The target was a type II toxin-antitoxin system mRNA interferase toxin of the RelE/StbE family, from an Omnitrophica bacterium.

Target sequence, possibly a single domain: MSYILLRAFVKKFDSYRAIEQKTIVEVIDDIKKYFETNQASHGLRIKKLFGKIYEARINIHLRIAFFRNKDVVKFFCLGNHSDIQRCLKSFRKLLK

Starting nanobody binder, numbered sequentially along the chain: EVQLVESGGGLVQAGGSLRLSCVASGINASLDHMAWYRQPPGNERDWVATISDDGISYADSVKGRFTVSRDNAKNTLYLQMNSLEPEDTATYYCWDVFNAIWGQGTLVTVSS

Predicted complex (target, then binder):
């Protein structure tokens, strides 16, 4: 399995304070473990949105959207509900 | 596949210095956006420093004592640690941000 944080995700990640970044990193590690072991850690909530697109909720204000194709997982959006909706709208243009 | 290997940890007296290294290898390995984290014994992993094209940032607890640098010719990230304190005791990890890859860690023990 390979995991890639896309530039837009990293830019958003860099905008958070260190405490939020630590939580985001922990959830990324949990998502990696989930795909490698098929076992979700306690509290990890992964939801399939559509196609190959998934969402993990960090808390009520913070979510991660990611895409899985075969052995590659790409993290493409990070933020609140509105941020995720904007990312999905833009990403939909690429899916056609 | 990207791989990261840390080294340079060891036992040092308070006030001493150590330089840690993180060697990156594999296809798509780069030092463009890297971070140092540390995990004190029995505690969670804490952020130490980040280096990117936009600059270098440090946790308040290490500012002025720790310096991040990189040598792109050797694909090596460095953490120079000066004026070490017992609370700096931890396993130190490098993290490749774009590839979401951790190294295996190197243990630093600072004795009083």
């Amino acid at each position: 399995m390979s995991y890639i944080l896309l530039r837009a995700f990293v830019k958003k990640f860099d905008s958070y304070r260190a405490i939020e970044q630590k939580t985001i990193v922990e959830v990324i590690d949990d998502i990696k473990k989930y795909f490698e072991t098929n076992q979700a850690s306690h509290g990890l909530r992964i939801k399939k949105l559509f196609g190959k697109i998934y969402e993990a909720r960090i808390n009520i204000h913070l979510r991660i959207a990611f895409f899985r194709n075969k052995d590659v997982v790409k993290f493409f959006c990070l933020g609140n509900h509105s941020d995720i909706q904007r990312c999905l709208k833009s990403f939909r243009k690429l899916l056609k | 596949e990207v791989q990261l290997v840390e080294s340079g940890g060891g036992l040092v007296q308070a006030g001493g210095s150590l330089r840690l290294s993180c060697v990156a290898s594999g296809i798509n390995a780069s030092l463009d956006h890297m971070a140092w984290y540390r995990q004190p014994p029995g505690n969670e992993r804490d952020w130490v420093a980040t280096i990117s094209d936009d600059g270098i940032s440090y946790a308040d607890s290490v500012k002025g004592r720790f310096t991040v640098s990189r040598d792109n010719a050797k694909n090596t990230l460095y953490l120079q640690m000066n004026s070490l304190e017992p609370e700096d005791t931890a396993t130190y990890y490098c993290w490749d941000v774009f590839n979401a890859i951790w190294g295996q860690g190197t243990l630093v023990t600072v004795s009083s």

All structures and effects described here are computed predictions that have not been verified by measurement.

## Step 1: N99R

The binder's N99, in CDR3, only grazed target Y3. Adding N99R was predicted to make binding tighter, and the variant became the running best. Arginine made the same faint contact with Y3, so the contacts did not explain the gain.

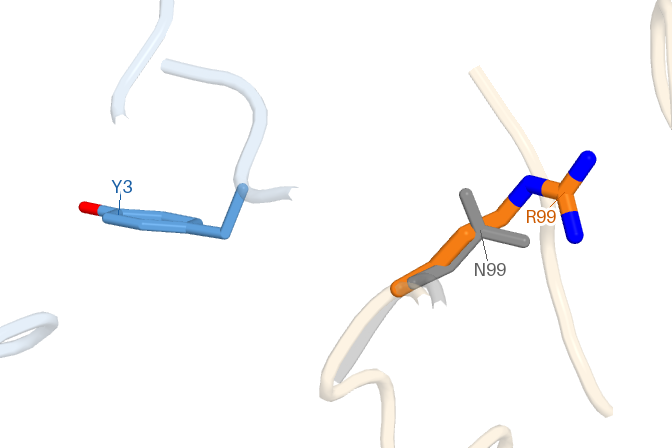
N99R beside target Y3, with the old side chain in gray, the new one in orange and target residues in blue. In every panel, a dashed line is a polar contact in that particular model; the text goes by what most predictions agree on, which may be fewer bonds.

## Step 2: W95R, A100V, I101V

In the binder's CDR3, W95 packed against target F13 and V25, the backbone of A100 hydrogen-bonded to target K32, and I101 brushed K32. With W95R, A100V and I101V, predicted binding went down sharply, and the mutations were dropped.

R95 formed a salt bridge with target D29 but lost the tryptophan's packing. V100 kept the backbone bond and added packing against target Y3, L5 and I28, while V101 made no lasting contact. Uncovering the hydrophobic patch under W95 may have cost more than these additions returned, though no mutation was isolated.

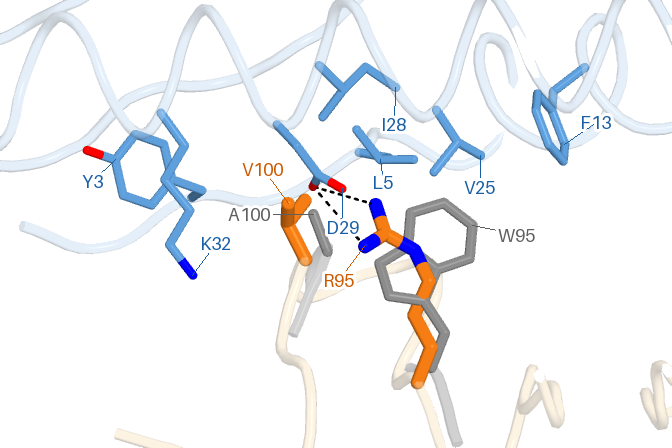
A100V and W95R with target Y3, L5, F13, V25, I28, D29 and K32.

## Step 3: W95M, I101E

W95M replaced the binder's ring over target F13 and V25, and I101E put an acid at the position that brushed target K32. The variant was expected to bind far less tightly than the running best and was set aside. It could not be placed reliably on the target. Methionine is hydrophobic but may have been too slender to replace tryptophan; the glutamate could also have contributed.

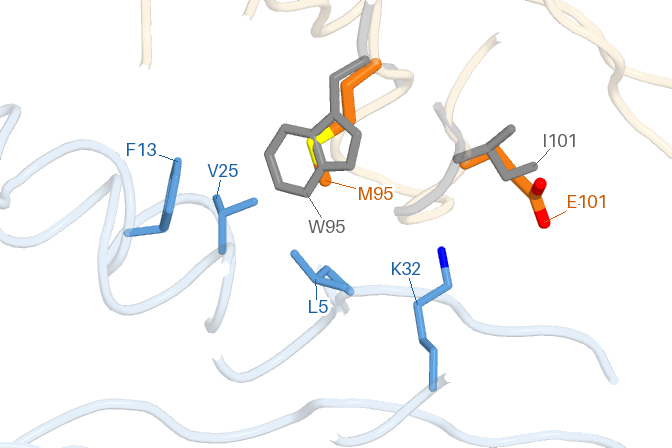
W95M and I101E with target L5, F13, V25 and K32.

## Step 4: F98V, R99G

The binder's F98, in CDR3, made a backbone-to-backbone hydrogen bond with target L5 and packed against target R7 and V10, while R99 grazed target Y3. The predicted effect of F98V with R99G was strongly unfavorable, and neither was kept.

V98 retained the backbone bond but packed against target I4 instead of R7 and V10. G99 still lay lightly against Y3. Losing the ring probably hurt, and glycine may have loosened the loop.

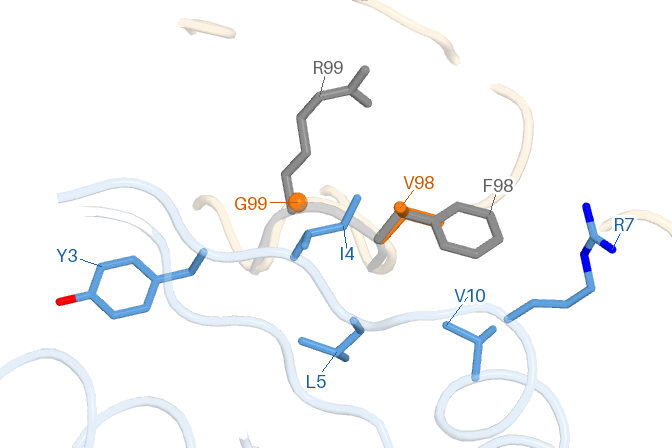
F98V and R99G with target Y3, I4, L5, R7 and V10.

## Step 5: V97Y, F98Y

The binder's V97 rested on target V10, next to F98 and its contacts with target L5, R7 and V10. Adding V97Y and F98Y was predicted to make binding much weaker, so the running best stood. No dependable pose emerged. Tyrosine adds only a hydroxyl to phenylalanine but considerable bulk to valine, making crowding at 97 the likelier problem.

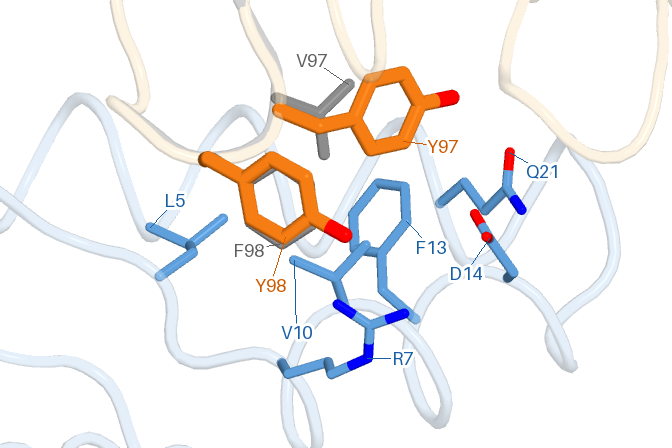
F98Y and V97Y with target L5, R7, V10, F13, D14 and Q21.

## Step 6: S52K, S57K

Neither S52 nor S57, both in the binder's CDR2, had a steady contact with the target. With S52K and S57K, predicted binding went up, and both joined N99R in the running best.

K52 formed a salt bridge with target D14, which already hydrogen-bonded to binder H33. K57 found no partner. The long, positive side chain reaching that acid was the likeliest source of the gain, although the lysines were not tested separately.

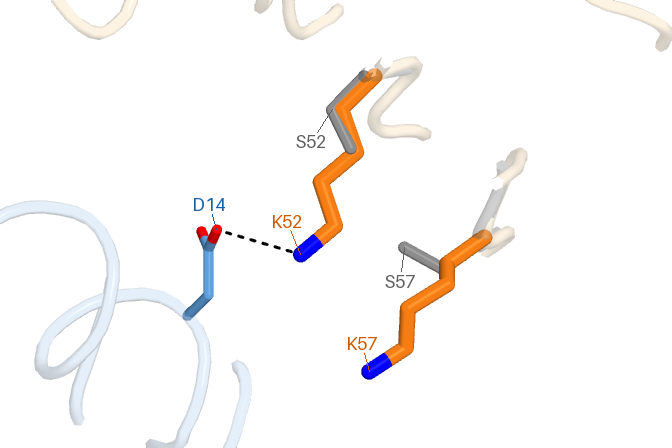
S52K and S57K with target D14.

## Step 7: K52T, F98W, A100V

These mutations replaced the binder's lysine paired with target D14, its ring against target R7 and V10, and its alanine backbone-bonded to target K32. The variant was expected to bind far less tightly than the running best and was discarded.

T52 lost the salt bridge. W98 preserved the phenylalanine's contacts, and V100 kept its backbone bond while packing against target Y3, L5, I28 and K32. The missing charge pair was a plausible cause, but either larger side chain might also have strained CDR3.

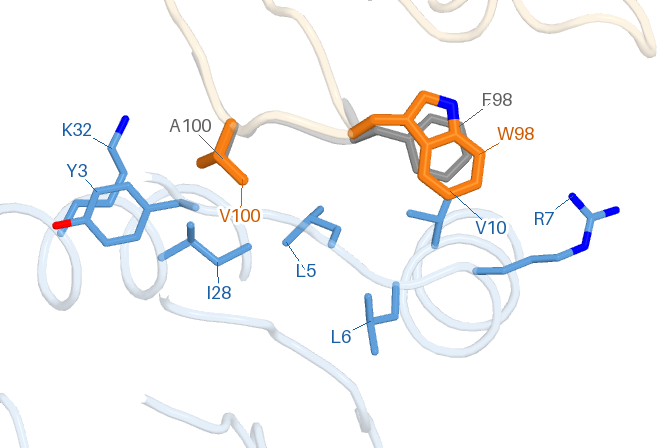
F98W and A100V with target Y3, L5, L6, R7, V10, I28 and K32.

## Step 8: N28G, F98Y

The binder's N28, in CDR1, had no lasting target contact, whereas F98 engaged target L5, R7 and V10. The predicted effect of N28G with F98Y was roughly neutral, and the running best was unchanged.

G28 also made no steady contact, and Y98 reproduced the backbone bond and ring packing. The hydroxyl appeared to be tolerated, which pointed further toward V97Y as the trouble in step 5.

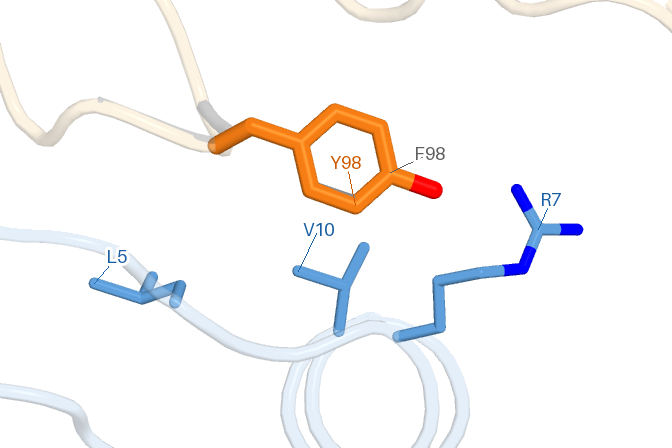
F98Y with target L5, R7 and V10.

## Step 9: H33R, F98Y, R99A

The binder's H33, in CDR1, packed against target V10 and hydrogen-bonded to target D14. F98 lay against target R7 and V10, and R99 grazed target Y3. Adding H33R, F98Y and R99A was predicted to make binding much weaker, and the set was dropped.

R33 stayed against V10 and formed a salt bridge with D14, while Y98 and A99 kept their predecessors' contacts. Elsewhere, binder W47 lost its packing against target A18, and binder W95 against target F13. The longer residue at 33 may have shifted the binder, though losing R99 could also have mattered.

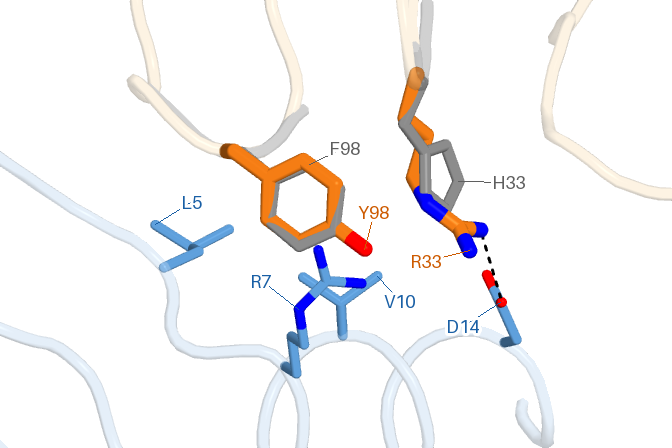
F98Y and H33R with target L5, R7, V10 and D14.

## Step 10: V97Q, R99K

The binder's V97 sat on target V10, and R99 lightly touched target Y3. With V97Q and R99K, predicted binding went down, and neither was carried forward.

Q97 packed against both target V10 and F13, K99 still grazed Y3, and binder K52 gained packing against target D14. However, binder W95 lost contact with F13. The polar glutamine may have displaced a better hydrophobic partner, although R99K could have shared the cost.

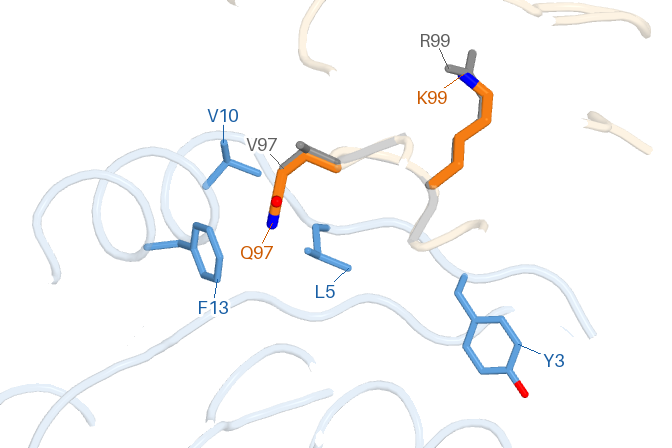
V97Q and R99K with target Y3, L5, V10 and F13.

## Step 11: V97E

This step changed only the binder's valine against target V10. The V97E variant was expected to bind far less tightly than the running best and was rejected. Its placement on the target was uncertain. A negative charge beside hydrophobic V10 and F13, and near acidic target D14, was probably a poor match. Taken with the tyrosine and glutamine variants, this suggested a site for a small, nonpolar side chain.

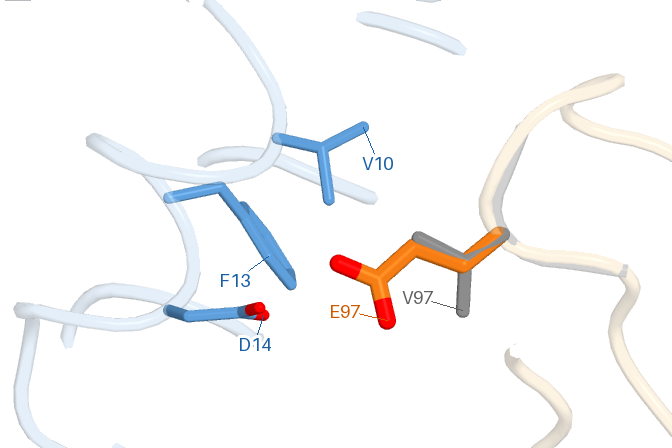
V97E with target V10, F13 and D14.

## Step 12: H33Y, K52D, I101Y

The binder's H33 and K52 both engaged target D14, with H33 also against target V10, and I101 brushed target K32. The predicted effect of H33Y, K52D and I101Y was strongly unfavorable, and none was kept. The variant had no trustworthy pose. Aspartate at 52 would replace attraction to D14 with repulsion, a reasonable explanation that could not be separated from the added tyrosines.

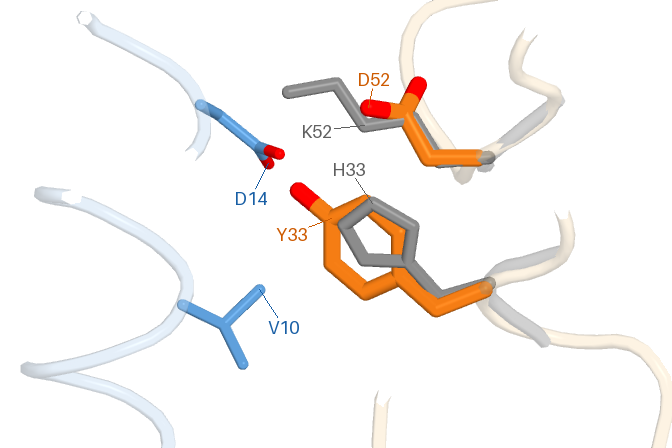
H33Y and K52D with target V10 and D14, with the variant laid onto the earlier design's pose.

## Step 13: F98S, R99Y, A100V

These mutations covered the binder's CDR3 stretch where F98 met target L5, R7 and V10, R99 grazed target Y3, and A100 bonded to target K32. Adding all three was predicted to make binding much weaker, leaving the running best in place. No reliable binding geometry was found. Serine would remove the ring packing, as valine had, but the neighboring changes may also have disturbed the loop.

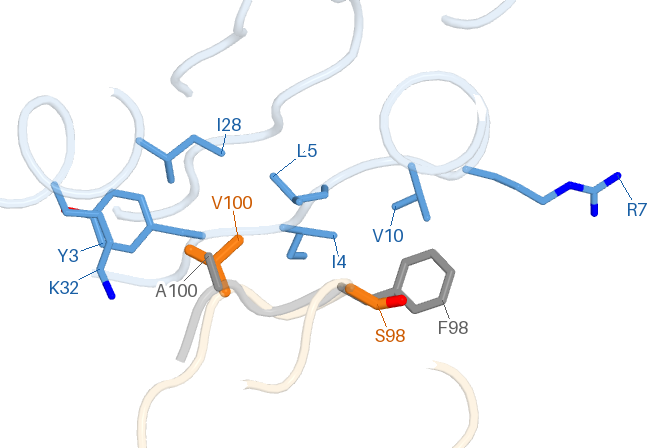
A100V and F98S with target Y3, I4, L5, R7, V10, I28 and K32.

## Step 14: H33Y, K52P, F98R

This step replaced the binder's H33 and K52, partners of target D14, and F98, the ring against target R7 and V10. Predicted binding went down steeply, and the variant was abandoned.

Y33 packed against V10 and D14 and kept the hydrogen bond, but P52 lost the salt bridge. R98 held only the backbone bond to target L5, and binder E44 stopped packing against target K22. These losses probably added up, and arginine may have been unwelcome near the positive R7.

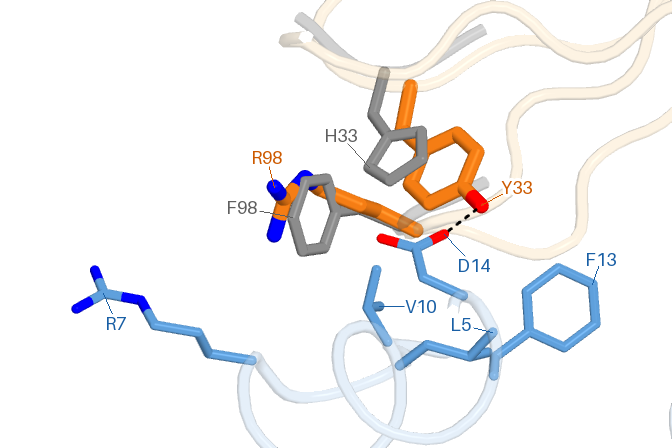
F98R and H33Y with target L5, R7, V10, F13 and D14.

## Step 15: I56T, F98Y, I101L

The binder's I56, in CDR2, had no steady target contact. F98 engaged target L5, R7 and V10, and I101 brushed target K32. The variant with I56T, F98Y and I101L was expected to bind more tightly than the running best, and all three were carried forward.

Each new residue behaved like the one it replaced, so the contacts left the gain unexplained. F98Y had belonged to a neutral pair in step 8, hinting that the other mutations or the combination mattered.

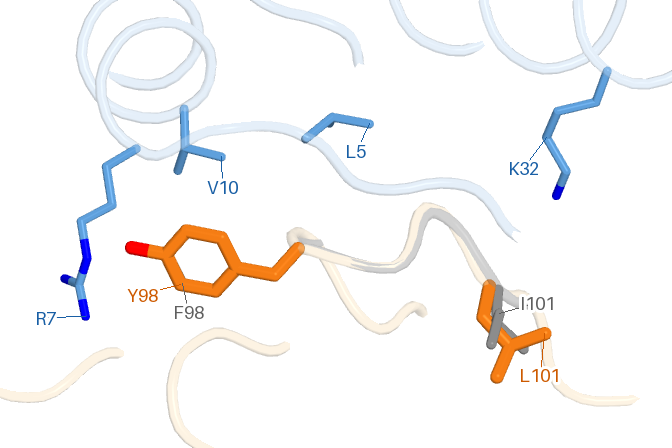
F98Y and I101L with target L5, R7, V10 and K32.

## Step 16: R99M, A100I

The binder's R99 grazed target Y3, and the backbone of A100 hydrogen-bonded to target K32. The predicted effect of R99M with A100I was strongly unfavorable, and both were dropped. The complex could not be modelled with confidence. Isoleucine may have been too bulky, or the arginine may have mattered more than its faint contact suggested.

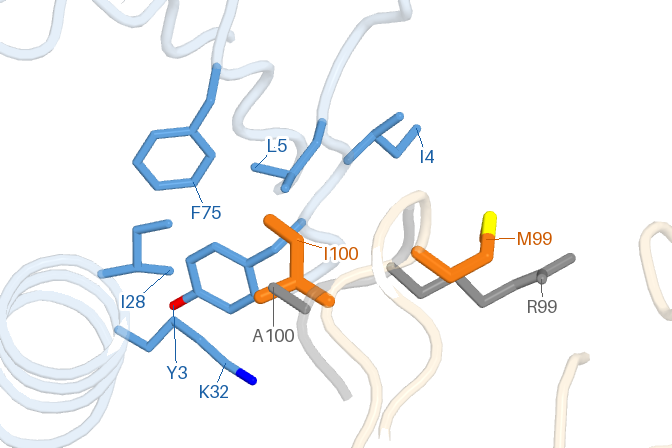
A100I and R99M with target Y3, I4, L5, I28, K32 and F75.

## What the predictions favor

The best design came from step 15 and carried S52K, I56T, S57K, F98Y, N99R and I101L. It had a confidently modelled interface and was predicted to bind far better than the start.

Final sequence: EVQLVESGGGLVQAGGSLRLSCVASGINASLDHMAWYRQPPGNERDWVATIKDDGTKYADSVKGRFTVSRDNAKNTLYLQMNSLEPEDTATYYCWDVYRALWGQGTLVTVSS

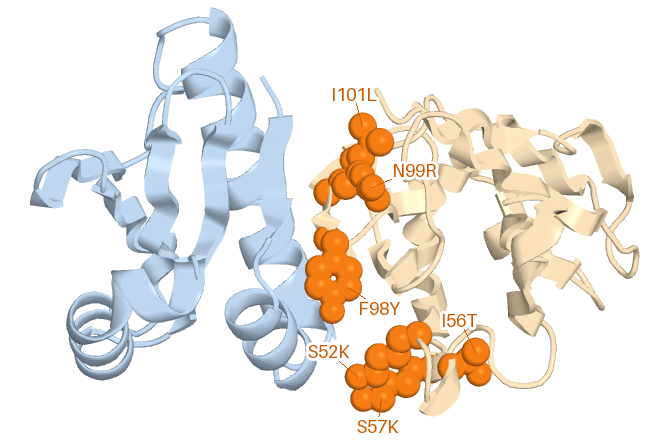
The final complex, with the target in pale blue, the binder in pale orange and side chains that differ from the start as orange spheres.

The predictions favored hydrophobic cover for the target's helices: binder W95 over target F13 and V25, and a small nonpolar V97 against target V10. Binder position 98 suited phenylalanine or tyrosine, with the ring against target R7 and V10 and the backbone bonded to strand residue L5. Target D14 was best served by binder H33 and a positive K52. Arginine was favored at binder position 99 for unclear reasons, as was alanine at 100, backbone-bonded to target K32.

The binder's framework also contributed, though these contact positions were never varied. E44 and D46 formed salt bridges with target K22, with E44 also near the like-charged target E26. W47 packed against target A18, and W102 lay against target V25 and D29, hydrogen-bonding to the latter.

The predictions argued against replacing binder H33, K52 or W95, putting bulk or polarity at 97, removing the ring at 98, and enlarging A100, although most of this evidence came from combined mutations. New contacts were a poor guide when they came at the expense of existing hydrophobic packing or the salt bridge to target D14.